# Editing a minibinder against a Penicillium HPt domain-containing protein

Our target is an HPt domain-containing protein from Penicillium.

Target sequence: MANEQFESRIKRNFDIVIFSQLLGTDHEENRLNSYLTLYAHISNASQAIDEMKGALCNNDICQLRSLCDDLRHTSKALGMYRISESCEDILIKSTKMDQKNTLRDNEGDAGGLHIDVALAGLEANLASVRATVDTFYAEIWLNSQWDLGD

Starting binder sequence: MSKEEVLEKYREAVKEIMEKEKDPQKIAWKAIKAMIKFAKKNSKKPFDLEEFMKFLVSPKVSKLLVDFILAVKKGQPDDAANAMAKILAMYLN

Structure prediction before any mutation:
Amino acid sequence: MANEQFESRIKRNFDIVIFSQLLGTDHEENRLNSYLTLYAHISNASQAIDEMKGALCNNDICQLRSLCDDLRHTSKALGMYRISESCEDILIKSTKMDQKNTLRDNEGDAGGLHIDVALAGLEANLASVRATVDTFYAEIWLNSQWDLGD
Amino acid sequence: MSKEEVLEKYREAVKEIMEKEKDPQKIAWKAIKAMIKFAKKNSKKPFDLEEFMKFLVSPKVSKLLVDFILAVKKGQPDDAANAMAKILAMYLN
């Protein structure tokens, strides 16, 4: 019953081929390698997003783009395609904002609002990935054989 | 036994696992098994495995688990034991 909804949630957040390949790196008895790989990335992504917000507040477009491009590449490698697409969107918007830096007052402040909205979308995509991964690994570990007897 | 004594015994258990085991994933598995045993024995609240596994995926704990495995891969048993002991300390609070 929950398998169809769960599979749909996985496919919504991951390229299923890449996700399956990542699971294939695990030892037979546990999923610790894939777990640690995904959670390390989620932690790094959360920190990168916080730093991108700071860079935007400081008008440091170079730093914003550097953080975003790195996150795009690493997310794509793990099959997190919606996160990678959100990063691409931010890179496109930041390029236009960089080109218009000297003309921003003439066109109003719409460029900054576009990046803020894109950052919110990126955060939402990361939260969705986090929720899906949390459910996936909690269920796997709950069903694992933990020999806790004496 | 005091919380500090429990954590110190757990750190030593993690270091012993690392001395006897070379595979980082087996070290992690055995360290988590040991943590469950220590948590079950020393928790003031009734132990519930399902709640403990959900605790392990929480943001702060998952970050420490990543720190732990990186320390294992670098051959740093003190850092590895300290990361795992922090996780147990969070649970025992």

Every structure and binding effect we discuss is computed, and none is measured.

## Variant 1: K33->E and E50->R

With K33->E and E50->R, the predicted interface is better than that of the starting binder, which has no reliable placement on the target. Now E33, on binder helix 2, rests against target W146 and D147 and hydrogen-bonds to the D147 backbone. R50, on helix 3, forms a salt bridge with target E139 and leans on L142. Better charge matching plausibly helps, though we cannot separate the two edits. This becomes our working design, the one we build on.

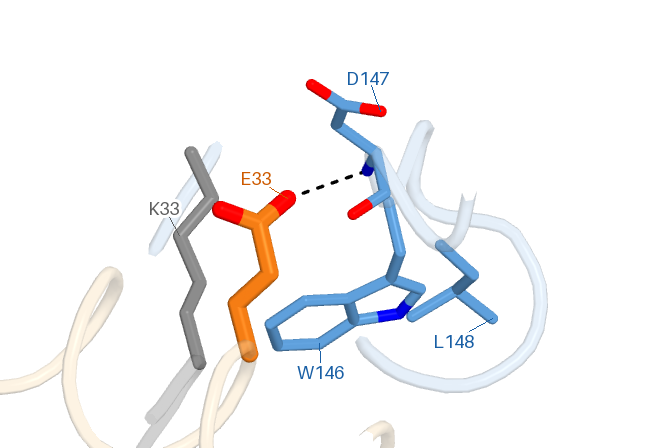
K33->E beside target W146, D147 and L148, with the old side chain gray, the new one orange and the target residues blue. Only one of the repeated predictions is pictured each time, with dashes for its possible hydrogen bonds; only those that persist from model to model count as bonds in the text.

## Variant 2: A28->I

Swapping in A28->I is predicted to leave us an about equally good binder. Both side chains touch target L32 from helix 2. Contacts appear elsewhere, with target L32, W141 and Y35, but bring no clear benefit, so we keep alanine.

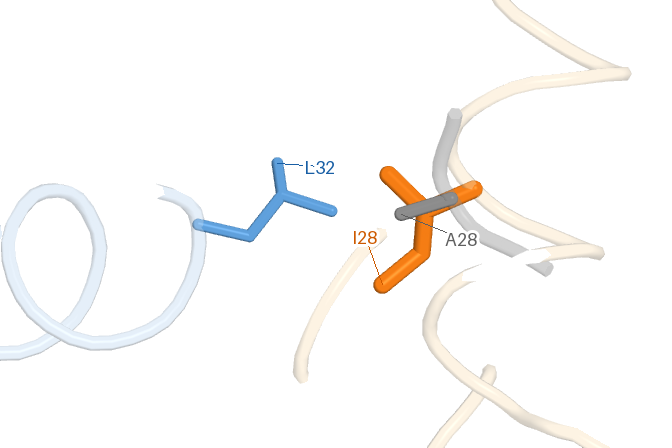
A28->I beside target L32.

## Variant 3: K40->R

The binder bearing K40->R is expected to stick about as well as the working design. On helix 2, lysine has no lasting partner, whereas arginine touches target L148, hydrogen-bonds to its backbone and forms a salt bridge with D150. Meanwhile, binder D23 comes near the like-charged target E28, perhaps offsetting the gain. We set this variant aside.

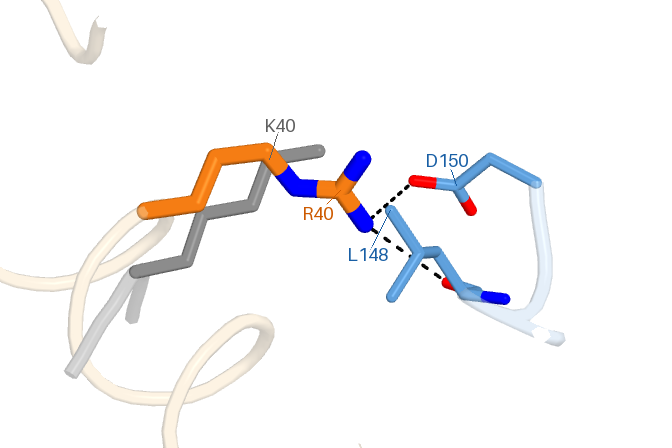
K40->R beside target L148 and D150.

## Variant 4: R50->F and L65->I

The modelled interface for R50->F with L65->I is far worse than that of the working design. Beforehand, R50 pairs with target E139, and L65, on helix 4, lies against target Y35. Afterwards, the binder cannot be placed reliably. Phenylalanine cannot make the salt bridge, and isoleucine's branching may fit poorly, so either edit could be responsible. We keep neither.

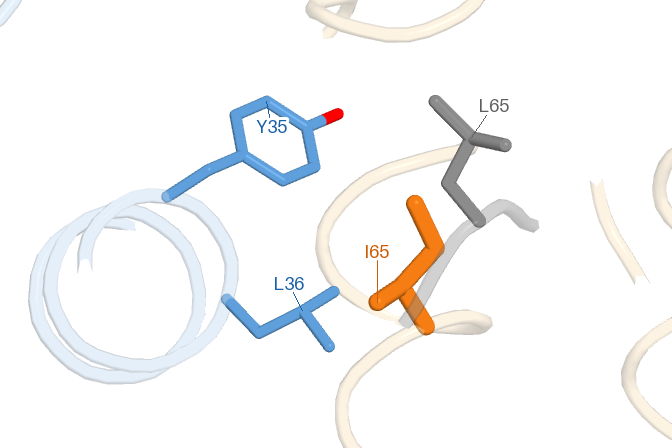
L65->I beside target Y35 and L36.

## Variant 5: S62->A

Introducing S62->A gives a stronger predicted binder. On helix 4, serine touches target Y39 and hydrogen-bonds to R130. Alanine gives up that bond and nestles against both Y35 and Y39 of the target. The likely lesson is that a small nonpolar group suits these rings better than a hydroxyl does. A62 joins the working design.

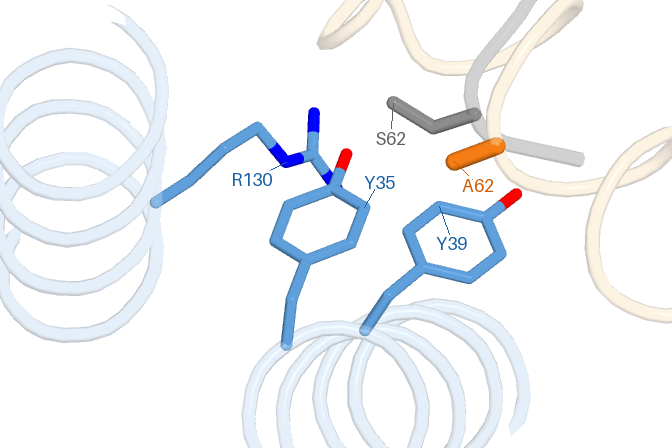
S62->A beside target Y35, Y39 and R130.

## Variant 6: Q25->N and M53->F

With Q25->N and M53->F, the binder is predicted to hold on less well than the working design. On helix 2, Q25 contacts target H27 and N33, and its backbone hydrogen-bonds to N30. The shorter asparagine only grazes N30 and N33. On helix 3, F53 retains methionine's partners, but binder V57 loses target A138. Shorter reach or added bulk could explain the decline, and we drop both edits.

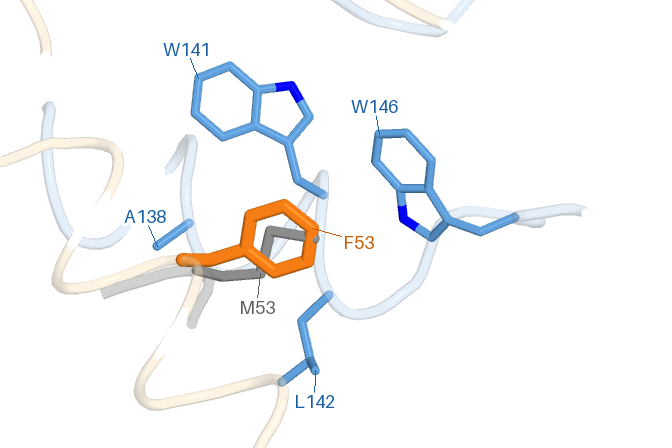
M53->F beside target A138, W141, L142 and W146.

## Variant 7: I32->M and K54->P

For I32->M with K54->P, the computed interface roughly equals that of the working design. On helix 2, I32 touches target W146, and methionine adds target L32 and W141. On helix 3, K54 has no steady partner, and proline just brushes target A138. However, binder R50 loses its salt bridge, so gains and losses may cancel. The working design stands.

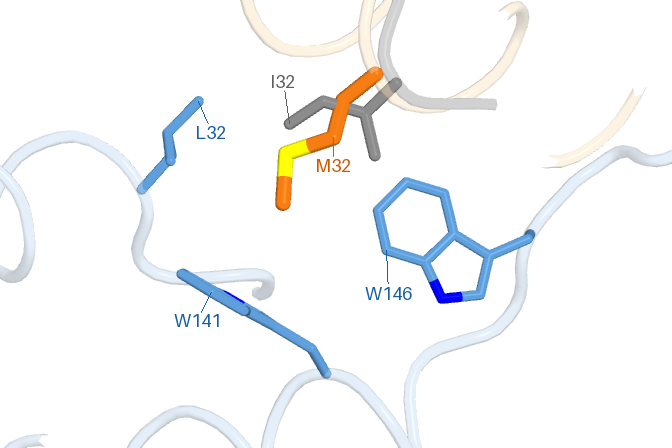
I32->M beside target L32, W141 and W146.

## Variant 8: L49->N and M53->K

Swapping in L49->N and M53->K leaves a far weaker predicted binder. Consider what these helix 3 residues cover: L49 meets target L142, and M53 sits among target A138, W141, L142 and W146. With the edits, no dependable binding arrangement emerges. An amide and a charge are probably costly to bury against so nonpolar a surface, and we discard both.

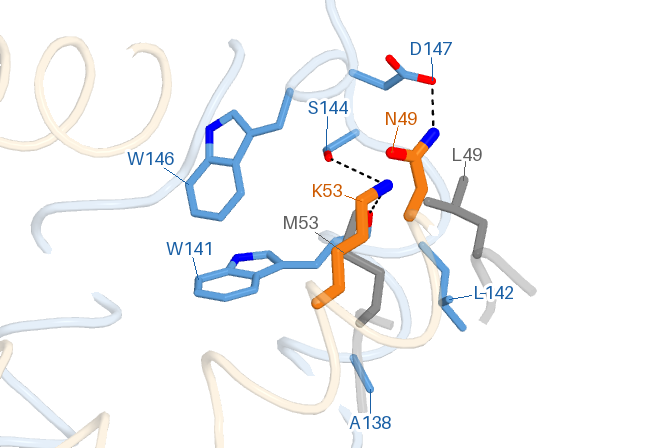
M53->K and L49->N beside target A138, W141, L142, S144, W146 and D147.

## Variant 9: D23->E

The binder carrying D23->E is modelled as sticking about as well as the working design. From a binder loop, aspartate hydrogen-bonds to target H27, which glutamate hardly touches. Binder Q25 loses contact with H27 too, suggesting that this histidine contributes little. We stay with D23.

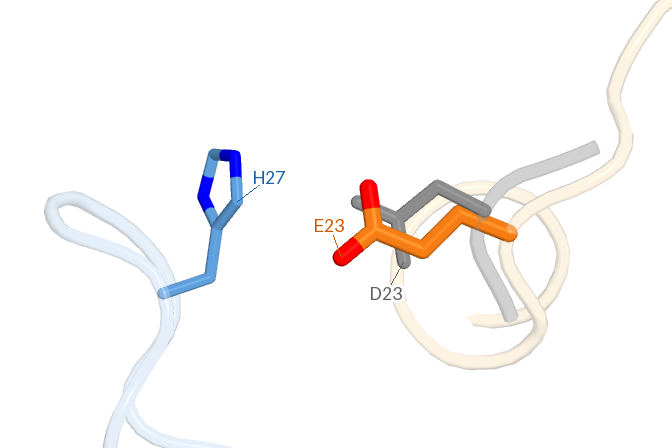
D23->E beside target H27.

## Variant 10: M53->F and V57->P

The predicted interface for M53->F with V57->P falls far below that of the working design. On helix 3, F53 loses target A138. P57 retains valine's contact and backbone hydrogen bond with target Y35, but loses D134, A138 and W141. Binder W29 also parts from target W141. A rigid ring and a proline may together disturb how the helix seats, and neither goes forward.

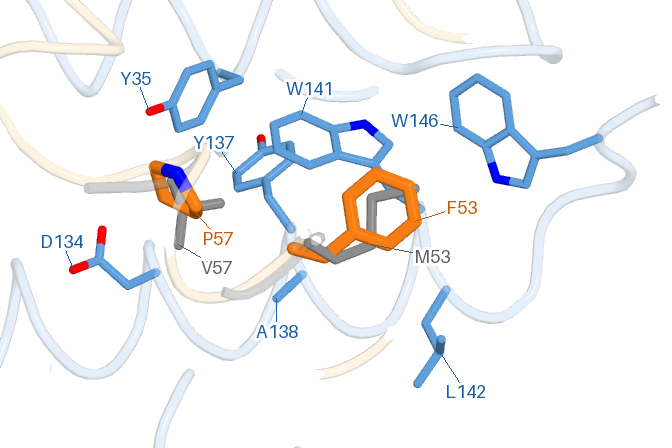
V57->P and M53->F beside target Y35, D134, Y137, A138, W141, L142 and W146.

## Variant 11: I32->H

Putting in I32->H is expected to make the binder much weaker. Isoleucine rests on target W146, while the histidine variant has no convincing placement. Here a single edit is responsible. Since methionine is tolerated in variant 7, this helix 2 position seems to prefer a nonpolar chain to a polar ring. We keep I32.

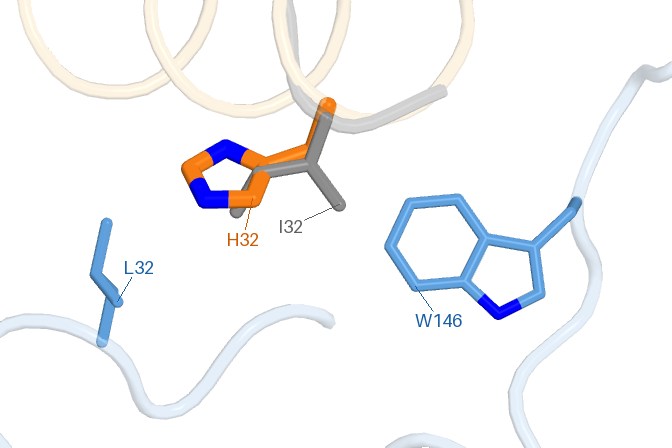
I32->H, overlaid on the earlier design's pose, beside target L32 and W146.

## Variant 12: R50->E and A62->V

Bearing R50->E and A62->V, the binder is predicted to stick far worse than the working design, and its position becomes uncertain. Glutamate puts a negative charge where arginine pairs with target E139, and valine adds bulk where alanine fits against target Y35 and Y39. Repulsion and crowding are both plausible, and we take neither edit.

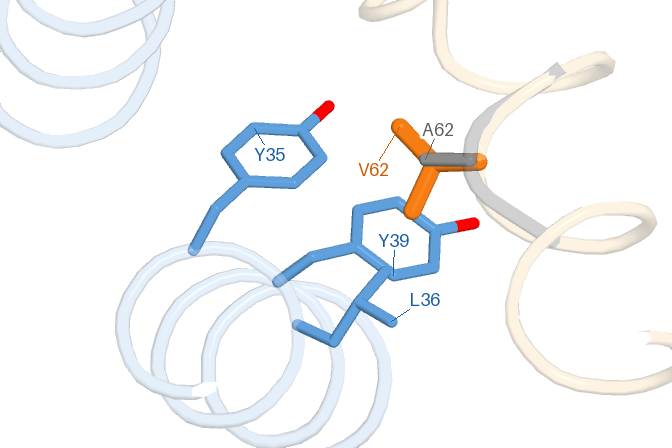
A62->V, overlaid on the earlier design's pose, beside target Y35, L36 and Y39.

## Variant 13: W29->T and I36->Q

With W29->T and I36->Q, the computed interface is much poorer than that of the working design. On helix 2, W29 spans target E29, N30, W141, S144 and W146, while I36 meets target W146 and L148. The smaller threonine and polar glutamine leave no trustworthy complex, probably because so much nonpolar surface disappears. We reject the pair.

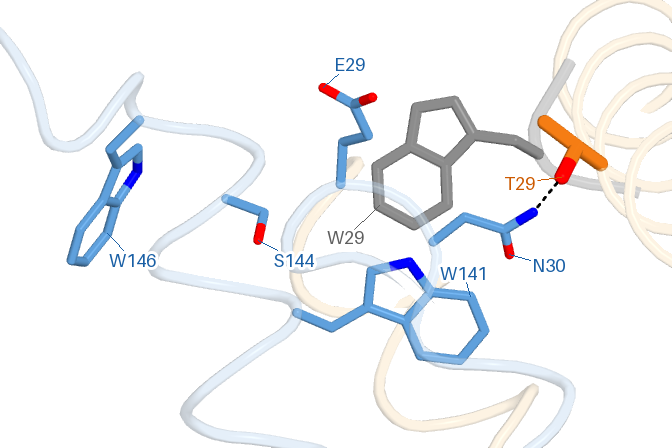
W29->T beside target E29, N30, W141, S144 and W146.

## Variant 14: Q25->Y and K40->R

Swapping in Q25->Y and K40->R yields a far stronger predicted binder. Where glutamine contacts target H27, N30 and N33, tyrosine lies against target L32 and N33 and hydrogen-bonds to N33. Binder W29 also gains target L32, and R40 adds a hydrogen bond to the target's L148 backbone.

Recall that K40->R alone changes little in variant 3, albeit on an earlier design. That points to tyrosine, offering both a broad ring and a hydrogen bond, as the likely main contributor. Both edits enter the working design.

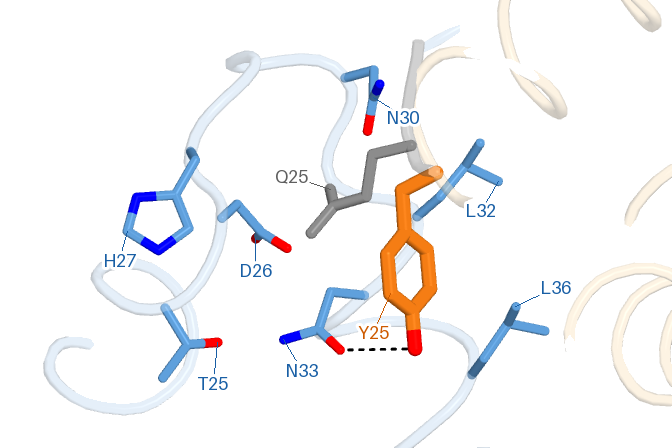
Q25->Y beside target T25, D26, H27, N30, L32, N33 and L36.

## Variant 15: L56->M

The binder with L56->M is expected to hold on about as well as the new working design. On helix 3, leucine presses against target W141. Methionine only skims W141 and Y35, while binder V57 picks up target Y137. This looks like an even trade, and we keep leucine.

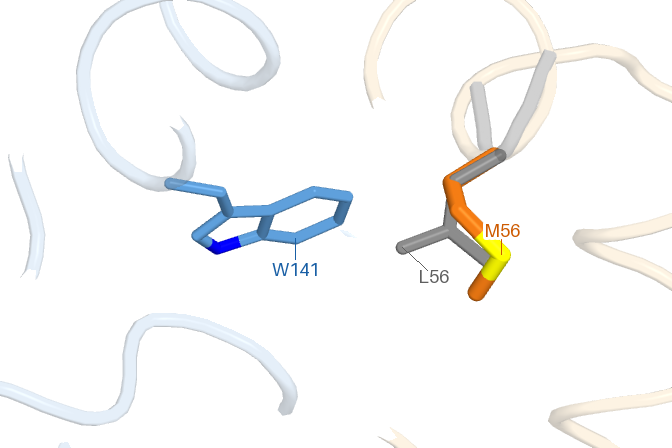
L56->M beside target W141.

## Variant 16: L56->M and V66->Q

The modelled interface for L56->M with V66->Q is about level with that of the working design. Here M56 keeps leucine's contact with target W141 and adds a backbone hydrogen bond to Y35, while binder I32 loses target L32. Position 66, on helix 4, scarcely reaches target L36 either way, which may explain why a polar residue is tolerated. Neither edit is retained.

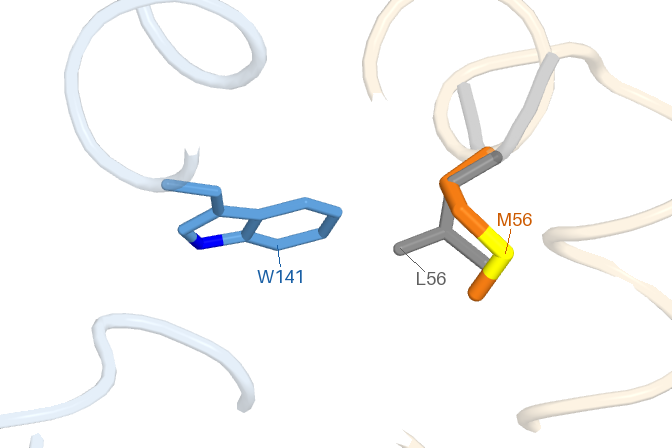
L56->M in this variant, beside target W141.

## Variant 17: I69->V

Introducing I69->V is predicted to leave binding about the same. Both side chains only brush target L36 from helix 4, so trimming one carbon probably removes little that matters. I69 stays.

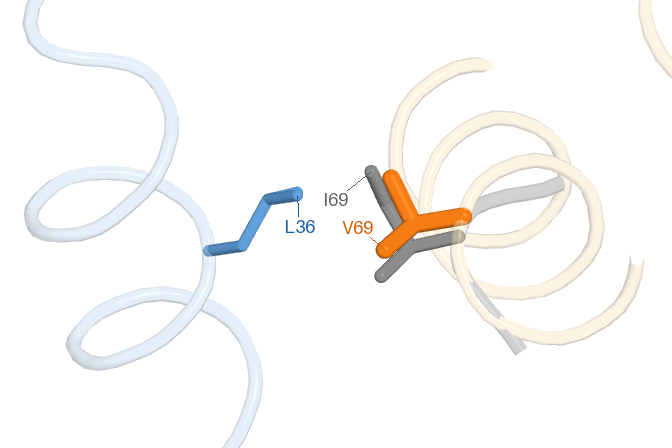
I69->V beside target L36.

## Variant 18: W29->F and E33->L

The binder bearing W29->F and E33->L is predicted to stick far worse than the working design. On helix 2, W29 reaches target N30, L32, W141, S144 and W146, and E33 hydrogen-bonds to the target's D147 backbone. The variant has no reliable placement. Phenylalanine offers a smaller ring and leucine's side chain cannot hydrogen-bond, so either loss may matter. We keep W29 and E33.

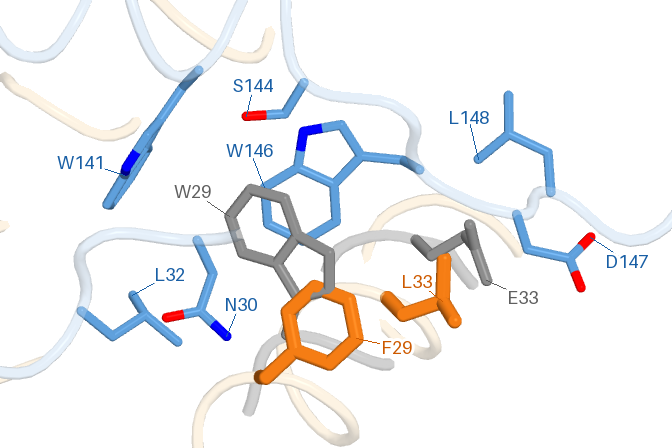
W29->F and E33->L beside target N30, L32, W141, S144, W146, D147 and L148.

## What this target wants from a binder

The best design overall is variant 14, with far better predicted binding than the start. It carries Q25->Y, K33->E, K40->R, E50->R and S62->A.

Final binder sequence: MSKEEVLEKYREAVKEIMEKEKDPYKIAWKAIEAMIKFARKNSKKPFDLREFMKFLVSPKVAKLLVDFILAVKKGQPDDAANAMAKILAMYLN

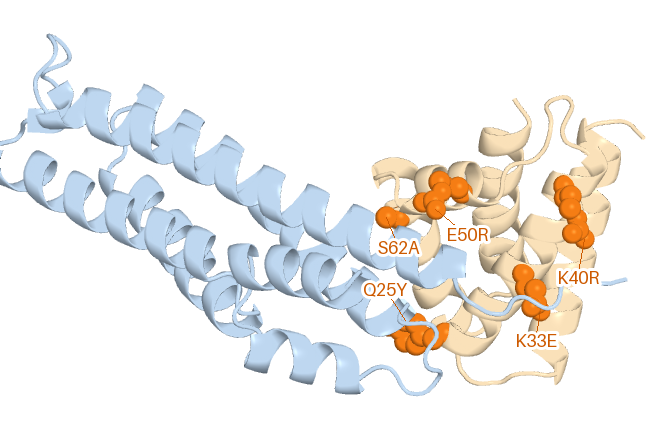
The final complex, with the target pale blue, the binder pale orange and side chains that differ from the start as orange spheres.

The predictions favor a nonpolar core over target W141, L142 and W146, supplied by binder W29, I32 and I36 on helix 2 and L49, M53, L56 and V57 on helix 3. Beside that core, they favor tyrosine at binder position 25, against target L32 and N33, and a small alanine at 62, against target Y35 and Y39.

They also favor matched polar partners: glutamate at binder position 33 for the target's D147 backbone, and arginine at 50 for target E139, although neither is tested alone. Binder R40 reaches target L148 but seems to add little by itself. Binder positions 23, 28, 56, 66 and 69 tolerate the edits we have seen.

What should we avoid? The clearest predicted warning is histidine at binder position 32. Paired edits also argue, less directly, against shrinking W29, making 36, 49 or 53 polar, removing the favored charge at 33 or 50, and placing phenylalanine at 53, proline at 57 or valine at 62. Extra contacts do not always help, and the predictions favor adding them only while the nonpolar core and its polar partners stay in place.